# Mutations in a minibinder against bacterial phosphopantetheine adenylyltransferase

The target is bacterial phosphopantetheine adenylyltransferase.

Target sequence: MIKRALYPGSFDPITLGHLDIARRASHLFDEVIIAVAYNEKKKALFNIEERVNLIKESLKERNMPKNVHVTSYTCLTIEFAKSLNVSSIIRGLRVISDFEFEFQMALTNRRMDPRIETVFLMTHEDYSYISSTIIKEIASLNGNVTPWVTDVVKNALNEKLLGREGKK

Starting binder sequence: NVEEVEEELREVLKDYGPSGFDLDSDSPVQILVGEDSIAVKVTGLSDKQYYDVMLKVIRVFEKYMG

Here is the predicted structure of the unmutated complex.
């Protein structure tokens, strides 16, 4: 039986923390599917096509395992998981402050489909408190985001937030 | 270190009877161990049990993440 897991998120943009989780998951599962969620409430910096492309290029830049794949979806995460015949949903746990949000998400998924299995992965300590939101704020203030994103993502952030001259 | 994390996870989750990873099993708590990776798979618990397990897992992970 092939062990497959879904790693859903907004990935706006993908970070080294996200890639770390995907890499760790790639050693536990036969396939890992990074799934970019369409968010209608959206204040997304990057549209869904841009986010998927940034992930694909980041996977290449980091020489990520071949069993890590990228897709996008517009339906509920649970429905997408069922459509792929995938029952394991990956969540990266960082700090206790994430607990309430992650609990509500896991509870909602479980109530919608009690067969859904949530897989909590430990993140690397270097990424435990960095989010895409914080990274976007740092980049918008012309801060150096190199420690937390791939070069392709850094360049995309600078282009979107600072114009073409782009600062680190 | 994965071995220390696994040992502590098994201790804090002992009342749930944690098992190894098995896709064909309905065990509510499974500890997945890879070379440099560890994860906890959770399914089929009551809301109260789910809360308890998630809290215990994140406390262990937070301890070893710094």
């Amino acid at each position: 039986m092939i062990k497959r897991a879904l790693y859903p998120g907004s990935f706006d943009p993908i970070t080294l923390g996200h890639l770390d989780i995907a890499r760790r998951a790639s050693h536990l599962f036969d396939e890992v599917i990074i799934a970019v969620a369409y968010n209608e409430k959206k204040k997304a910096l990057f549209n869904i096509e841009e986010r998927v492309n940034l992930i694909k290029e980041s996977l290449k830049e980091r020489n990520m395992p071949k069993n890590v794949h990228v897709t996008s979806y517009t339906c509920l995460t649970i429905e997408f998981a069922k459509s792929l015949n995938v029952s394991s949903i990956i969540r990266g746990l960082r700090v206790i402050s994430d607990f309430e949000f992650e609990f509500q998400m896991a509870l909602t998924n479980r109530r919608m489909d009690p067969r859904i299995e949530t897989v909590f992965l430990m993140t690397h300590e270097d990424y435990s408190y960095i989010s895409s939101t914080i990274i976007k704020e740092i980049a918008s203030l012309n801060g150096n985001v190199t420690p937390w994103v791939t070069d392709v993502v850094k360049n995309a952030l600078n282009e979107k937030l600072l114009g073409r001259e782009g600062k680190k | 270190n994965v071995e220390e994390v696994e040992e502590e996870l098994r201790e804090v989750l002992k009342d749930y009877g944690p098992s190894g990873f098995d896709l064909d099993s309905d065990s509510p708590v499974q500890i997945l161990v890879g070379e440099d990776s560890i994860a906890v798979k959770v399914t089929g618990l009551s809301d109260k049990q789910y809360y308890d397990v998630m809290l215990k897992v994140i406390r262990v992970f937070e301890k070893y993440m710094g």

None of these binders was made or tested; all structures and binding effects are computed.

(1) The T43G+Y51K mutant is predicted to engage the target more strongly than the starting binder. Loop residue 43 largely gives up its contact with target E117, while K51 in helix 2 lies against target F99 and F103, as the tyrosine did. Binder V5 leaves target M122. These contacts do not explain the gain. Both mutations are carried forward.

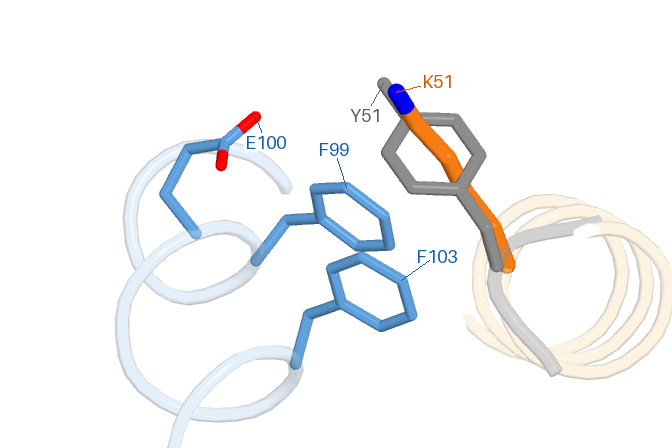
Y51K with target F99, E100 and F103; close-ups show the old side chain in gray, the new in orange and target residues in blue. Throughout, dashed lines are the polar contacts of just the one model drawn; only those that persist from model to model count as bonds in the text.

(2) Per the model, I38M probably leaves recognition of the target about level with the best design so far. In strand 2, I38 only grazes target F120, L121 and M122, whereas methionine rests on target M122 and shares a backbone hydrogen bond with it. Other contacts rearrange, with no clear net benefit, and I38 stays.

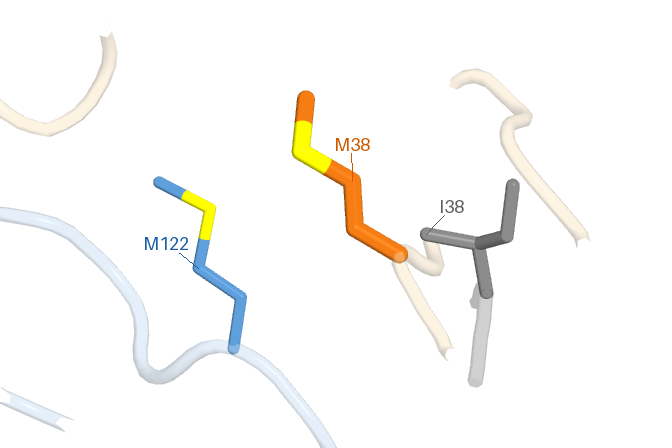
I38M with target M122.

(3) Against the best design so far, L32I+V40N+F61W is predicted to bind far more weakly. No reliable complex emerges. Beforehand, binder L32 touches target L28 and F29, V40 pairs its backbone with target F120, and F61 covers target F120 to M122. Asparagine may weaken the strand pairing, or tryptophan may be too bulky, but the effects cannot be separated.

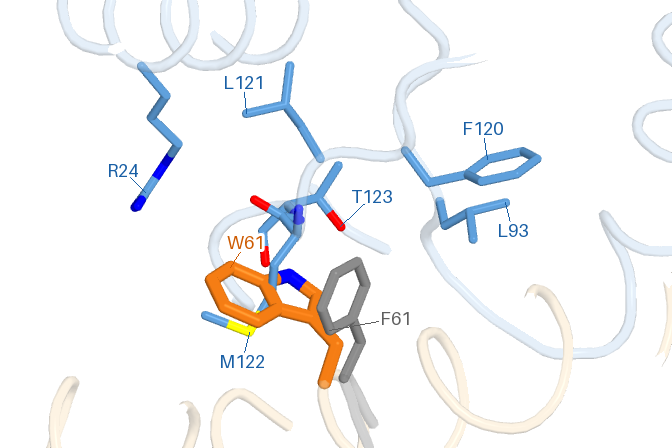
F61W laid onto the earlier design's pose, with target R24, L93 and F120 to T123.

(4) Predicted binding under K41H+L45P is severely impaired, and the binder's placement becomes uncertain. Binder K41 normally forms a salt bridge with target E117, and the L45 backbone hydrogen-bonds to target R110. Histidine is mostly uncharged and proline restricts the loop, so either could be responsible.

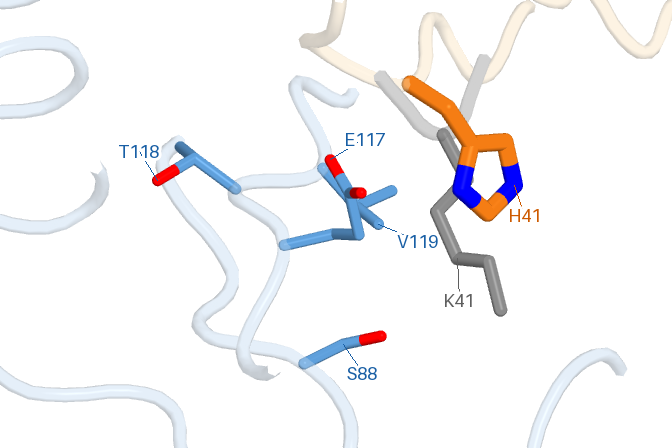
K41H with target S88, E117, T118 and V119.

(5) With S37D+K41H+K51F, the binder is expected to bind much less strongly. It has no dependable pose. The mutations replace S37, which hydrogen-bonds to the target R24 backbone, and K51, which lies on target F99 and F103. K41H recurs, making loss of the bridge to target E117 a plausible but unisolated cause.

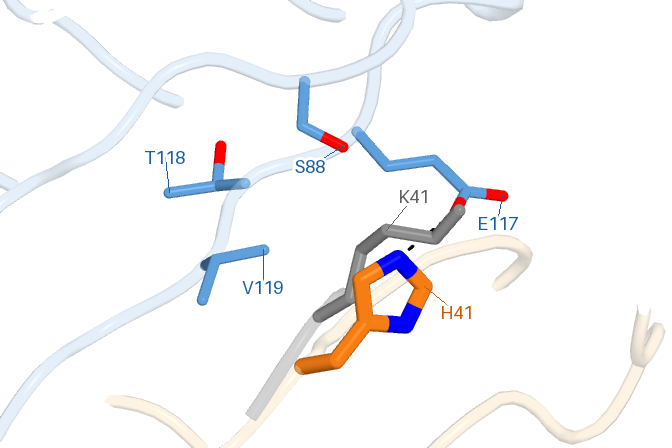
K41H beside target S88 and E117 to V119.

(6) The D36L+A39S mutant is predicted to engage the target far less strongly than the best design so far. Its position cannot be modelled reliably. Leucine cannot reproduce the salt bridge from binder D36 to target R23, and serine puts a polar group where A39 meets hydrophobic target L121. Either mismatch could matter.

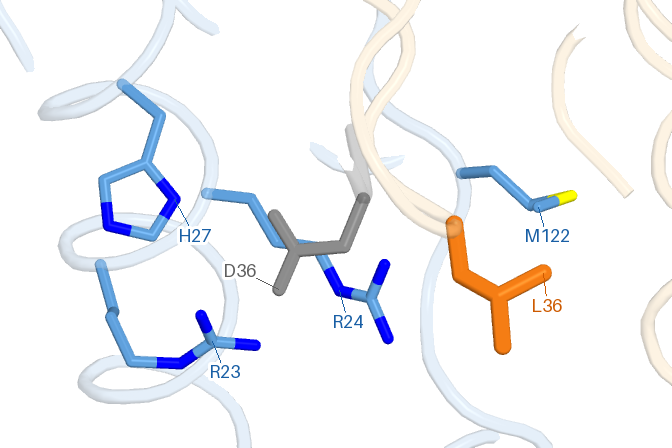
D36L laid onto the earlier design's pose, with target R23, R24, H27 and M122.

(7) Per the model, E7K+S37E+L55K probably impairs recognition. Binder position 7 makes no lasting contact in either form. E37 trades the serine's hydrogen bond to the target R24 backbone for one to target H27, and K55 loses most of the leucine's contact with target F99. These two interface mutations are the likelier causes.

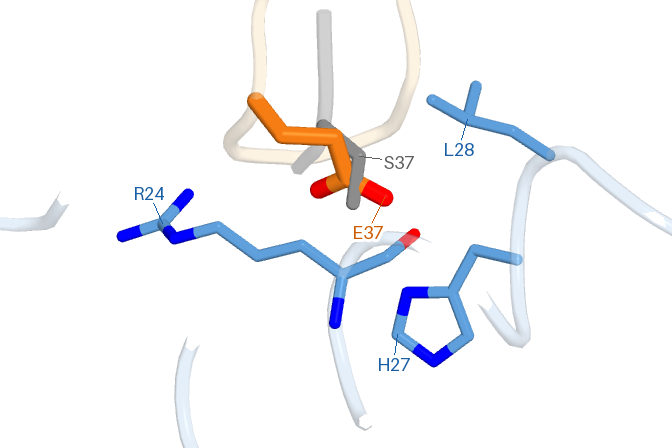
S37E with target R24, H27 and L28.

(8) Compared with the best design so far, K41E is predicted to bind far more weakly. No credible pose remains. The lysine lies on target V119 and pairs with target E117, so glutamate probably turns attraction into repulsion. This single mutation shows that position 41 matters in its own right.

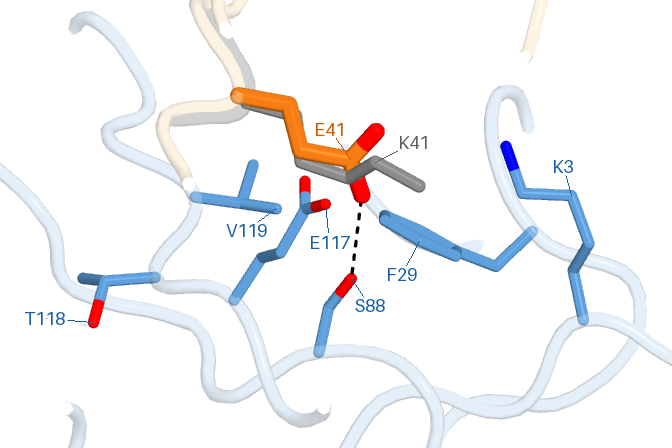
K41E with target K3, F29, S88 and E117 to V119.

(9) Modelled binding under F61L is impaired. From helix 2, phenylalanine spans target F120, L121 and M122, but leucine reaches only the last. Hydrophobic character alone seems insufficient without the breadth of the ring.

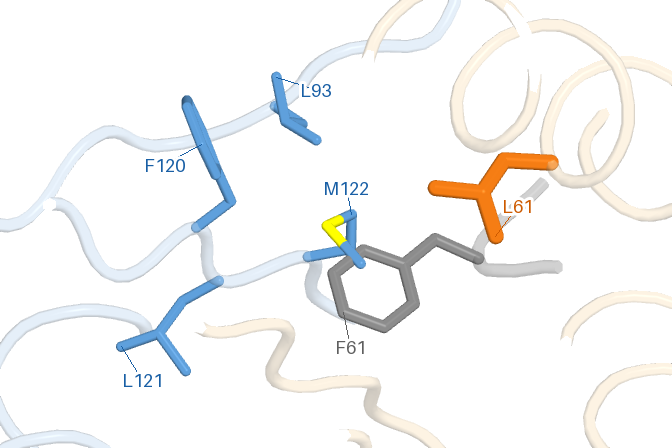
F61L with target L93, F120, L121 and M122.

(10) If the binder carries V42H, it is expected to bind much less strongly. The complex is no longer well defined. V42 in strand 2 pairs its backbone with target T118 and rests on target F120. A larger, polar histidine probably fits this spot poorly and may disturb the pairing.

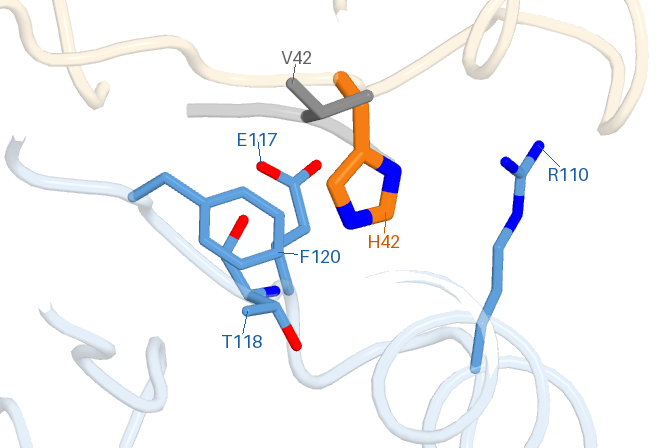
V42H with target R110, E117, T118 and F120.

(11) The S37Y mutant is predicted to engage the target far more strongly than the best design so far. The serine's hydrogen bond to the target R24 backbone gives way to a ring lying against target R24, L121 and T123, which probably buries more surface. The whole binder shifts, bringing its F21 to target V119 and its D24 into a salt bridge with target K3. S37Y is carried forward.

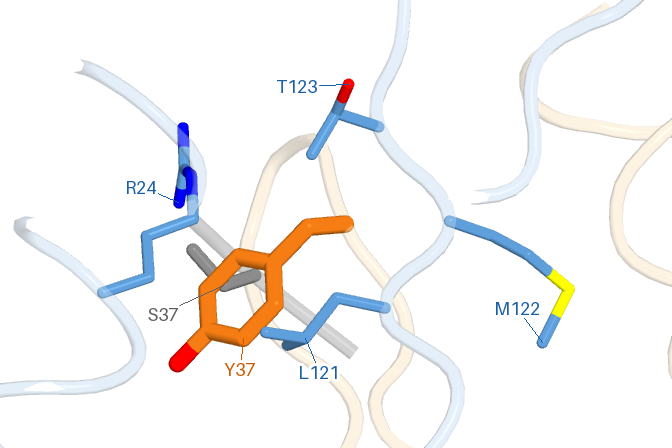
S37Y, with the old binder laid onto the new pose, beside target R24 and L121 to T123.

(12) Per the model, Y37S+L55K+F61Y probably impairs recognition. S37 hydrogen-bonds to target R24 but loses target L121, and K55 gives up the leucine's contact with target F103. Y61 adds a hydrogen bond to the target T123 backbone. Given mutant 11, removing Y37 probably accounts for some of the decline.

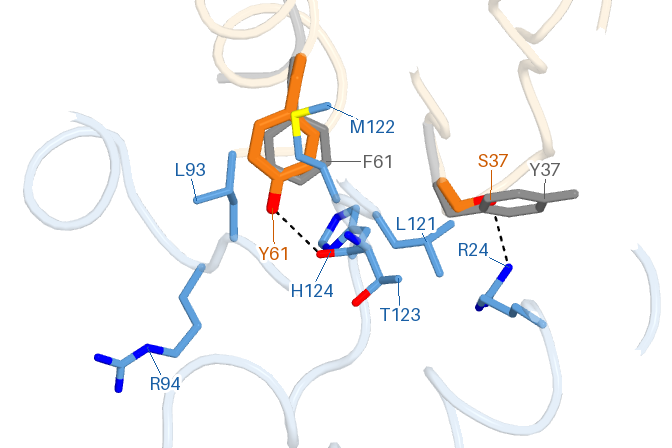
Y37S and F61Y with target R24, L93, R94 and L121 to H124.

(13) Against the best design so far, F61Y+E62K+G66S is predicted to bind more tightly. Y61 keeps the ring's contacts with target M122 and T123, adds target R94 and V95, and hydrogen-bonds to the target backbone at L93, V95 and T123. K62 settles against target F99 and S66 against target V95, while binder M65 gains a backbone hydrogen bond with target E125. The tyrosine hydroxyl may anchor the end of helix 2, although its share is not isolated. All three mutations are carried forward.

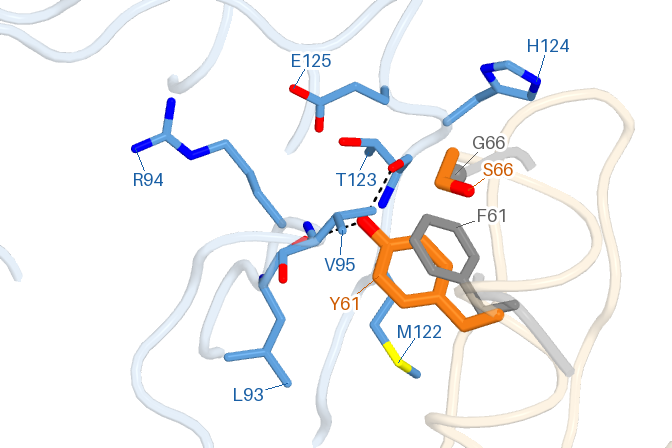
F61Y and G66S with target L93 to V95 and M122 to E125.

(14) Computed binding under Y37E+K41R is impaired. Both new residues form salt bridges, E37 with target R24 and R41 with target E117, but the tyrosine's contacts with target L121 and T123 disappear. The charge pairs apparently cannot replace the ring's packing, though arginine may carry its own cost.

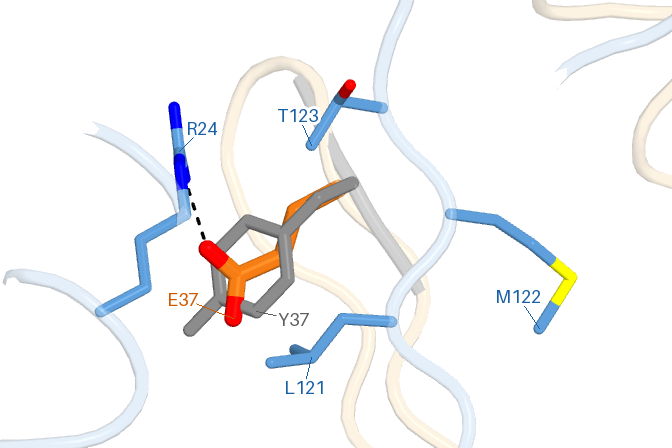
Y37E with target R24, L121, M122 and T123.

(15) With F21W+K62F, the binder is expected to bind much less strongly. W21 keeps target L28 and V119 and adds target F29, while residue 62 moves from target F99 to V95 and I96. These contacts alone do not explain the loss. Indirect changes may: binder D36 approaches the like-charged target E125, Y37 leaves target L121, and V40 no longer rests on target F120.

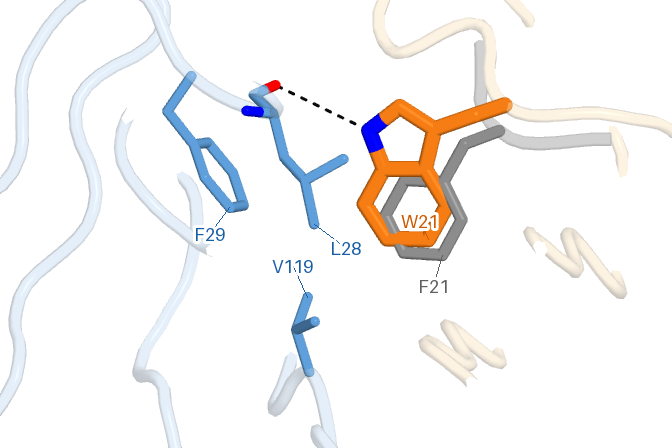
F21W with target L28, F29 and V119.

(16) The G43R+Y50V mutant is predicted to engage the target far less strongly than the best design so far. R43 gains a salt bridge with target E117, while residue 50 exchanges target L107 for F120. Binder V40 loses its packing against target F120 and M122. Losing either the flexible glycine or the large ring could unsettle this region.

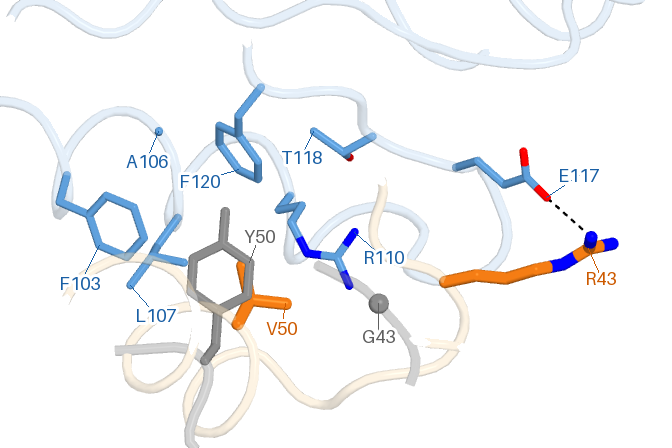
Y50V and G43R with target F103, A106, L107, R110, E117, T118 and F120.

(17) Per the model, G43T+M65F probably impairs recognition. T43 regains contact with target E117, but F65 loses the methionine's contact with target H124 and its backbone hydrogen bond with target E125. The salt bridge from binder D47 to target R110 also breaks. The result fits a preference for glycine at 43, although that position is never varied alone.

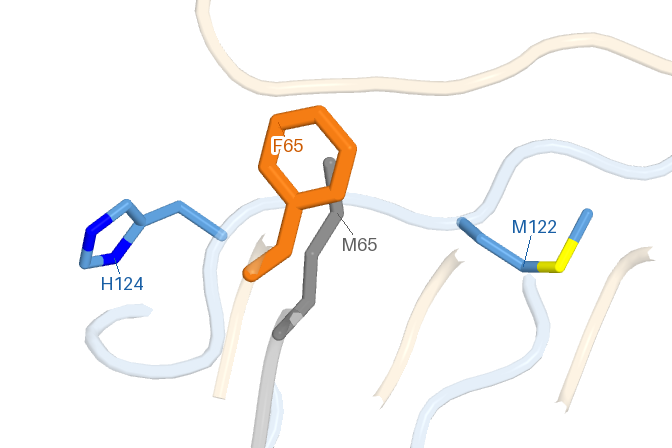
M65F with target M122 and H124.

(18) Compared with the best design so far, M54A is predicted to bind far more weakly. Methionine reaches from helix 2 to target F103 and F120, whereas alanine makes no stable contact. Binder V40 also loses packing against target F120 and M122. The shorter side chain probably leaves a cavity in the hydrophobic center of the interface.

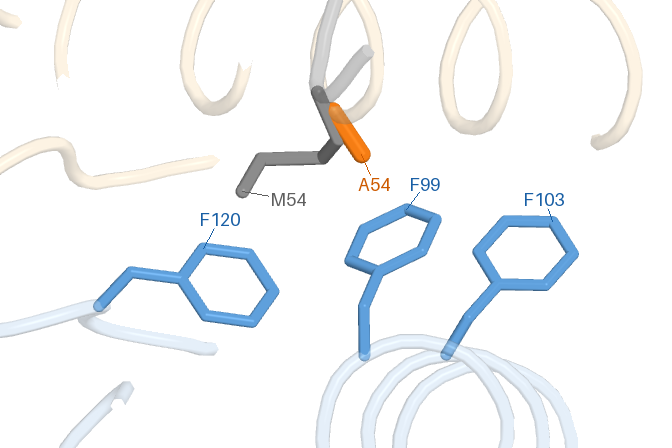
M54A with target F99, F103 and F120.

The best design overall is mutant 13, which carries S37Y+T43G+Y51K+F61Y+E62K+G66S and is predicted to bind far more strongly than the starting binder.

Final binder sequence: NVEEVEEELREVLKDYGPSGFDLDSDSPVQILVGEDYIAVKVGGLSDKQYKDVMLKVIRVYKKYMS

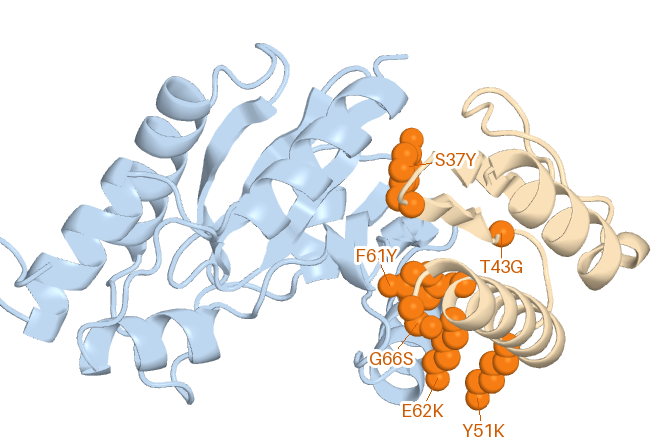
The final complex, with the target in pale blue, the binder in pale orange and side chains that differ from the start as orange spheres.

The predictions favor a binder whose strand 2 pairs with target F120 and M122 through the backbones of V40 and I38, while helix 2 covers target F99, F103 and L107. Single mutations support tyrosine at binder position 37, a positive side chain at 41 near target E117, a compact hydrophobic one at 42, a long hydrophobic one at 54 and an aromatic ring at 61. Tyrosine at 61, bonded to the target backbone, is favored together with K62 and S66, and G43 together with K51.

The predictions disfavor glutamate at binder position 41, histidine at 42 and smaller side chains at 54 or 61. Acidic residues at 37, histidine at 41, lysine at 55 and replacement of D36, Y50 or M65 also fare poorly, though they appear only in combinations. Added salt bridges do not rescue predicted binding in mutants that lose packing against target F120 to T123.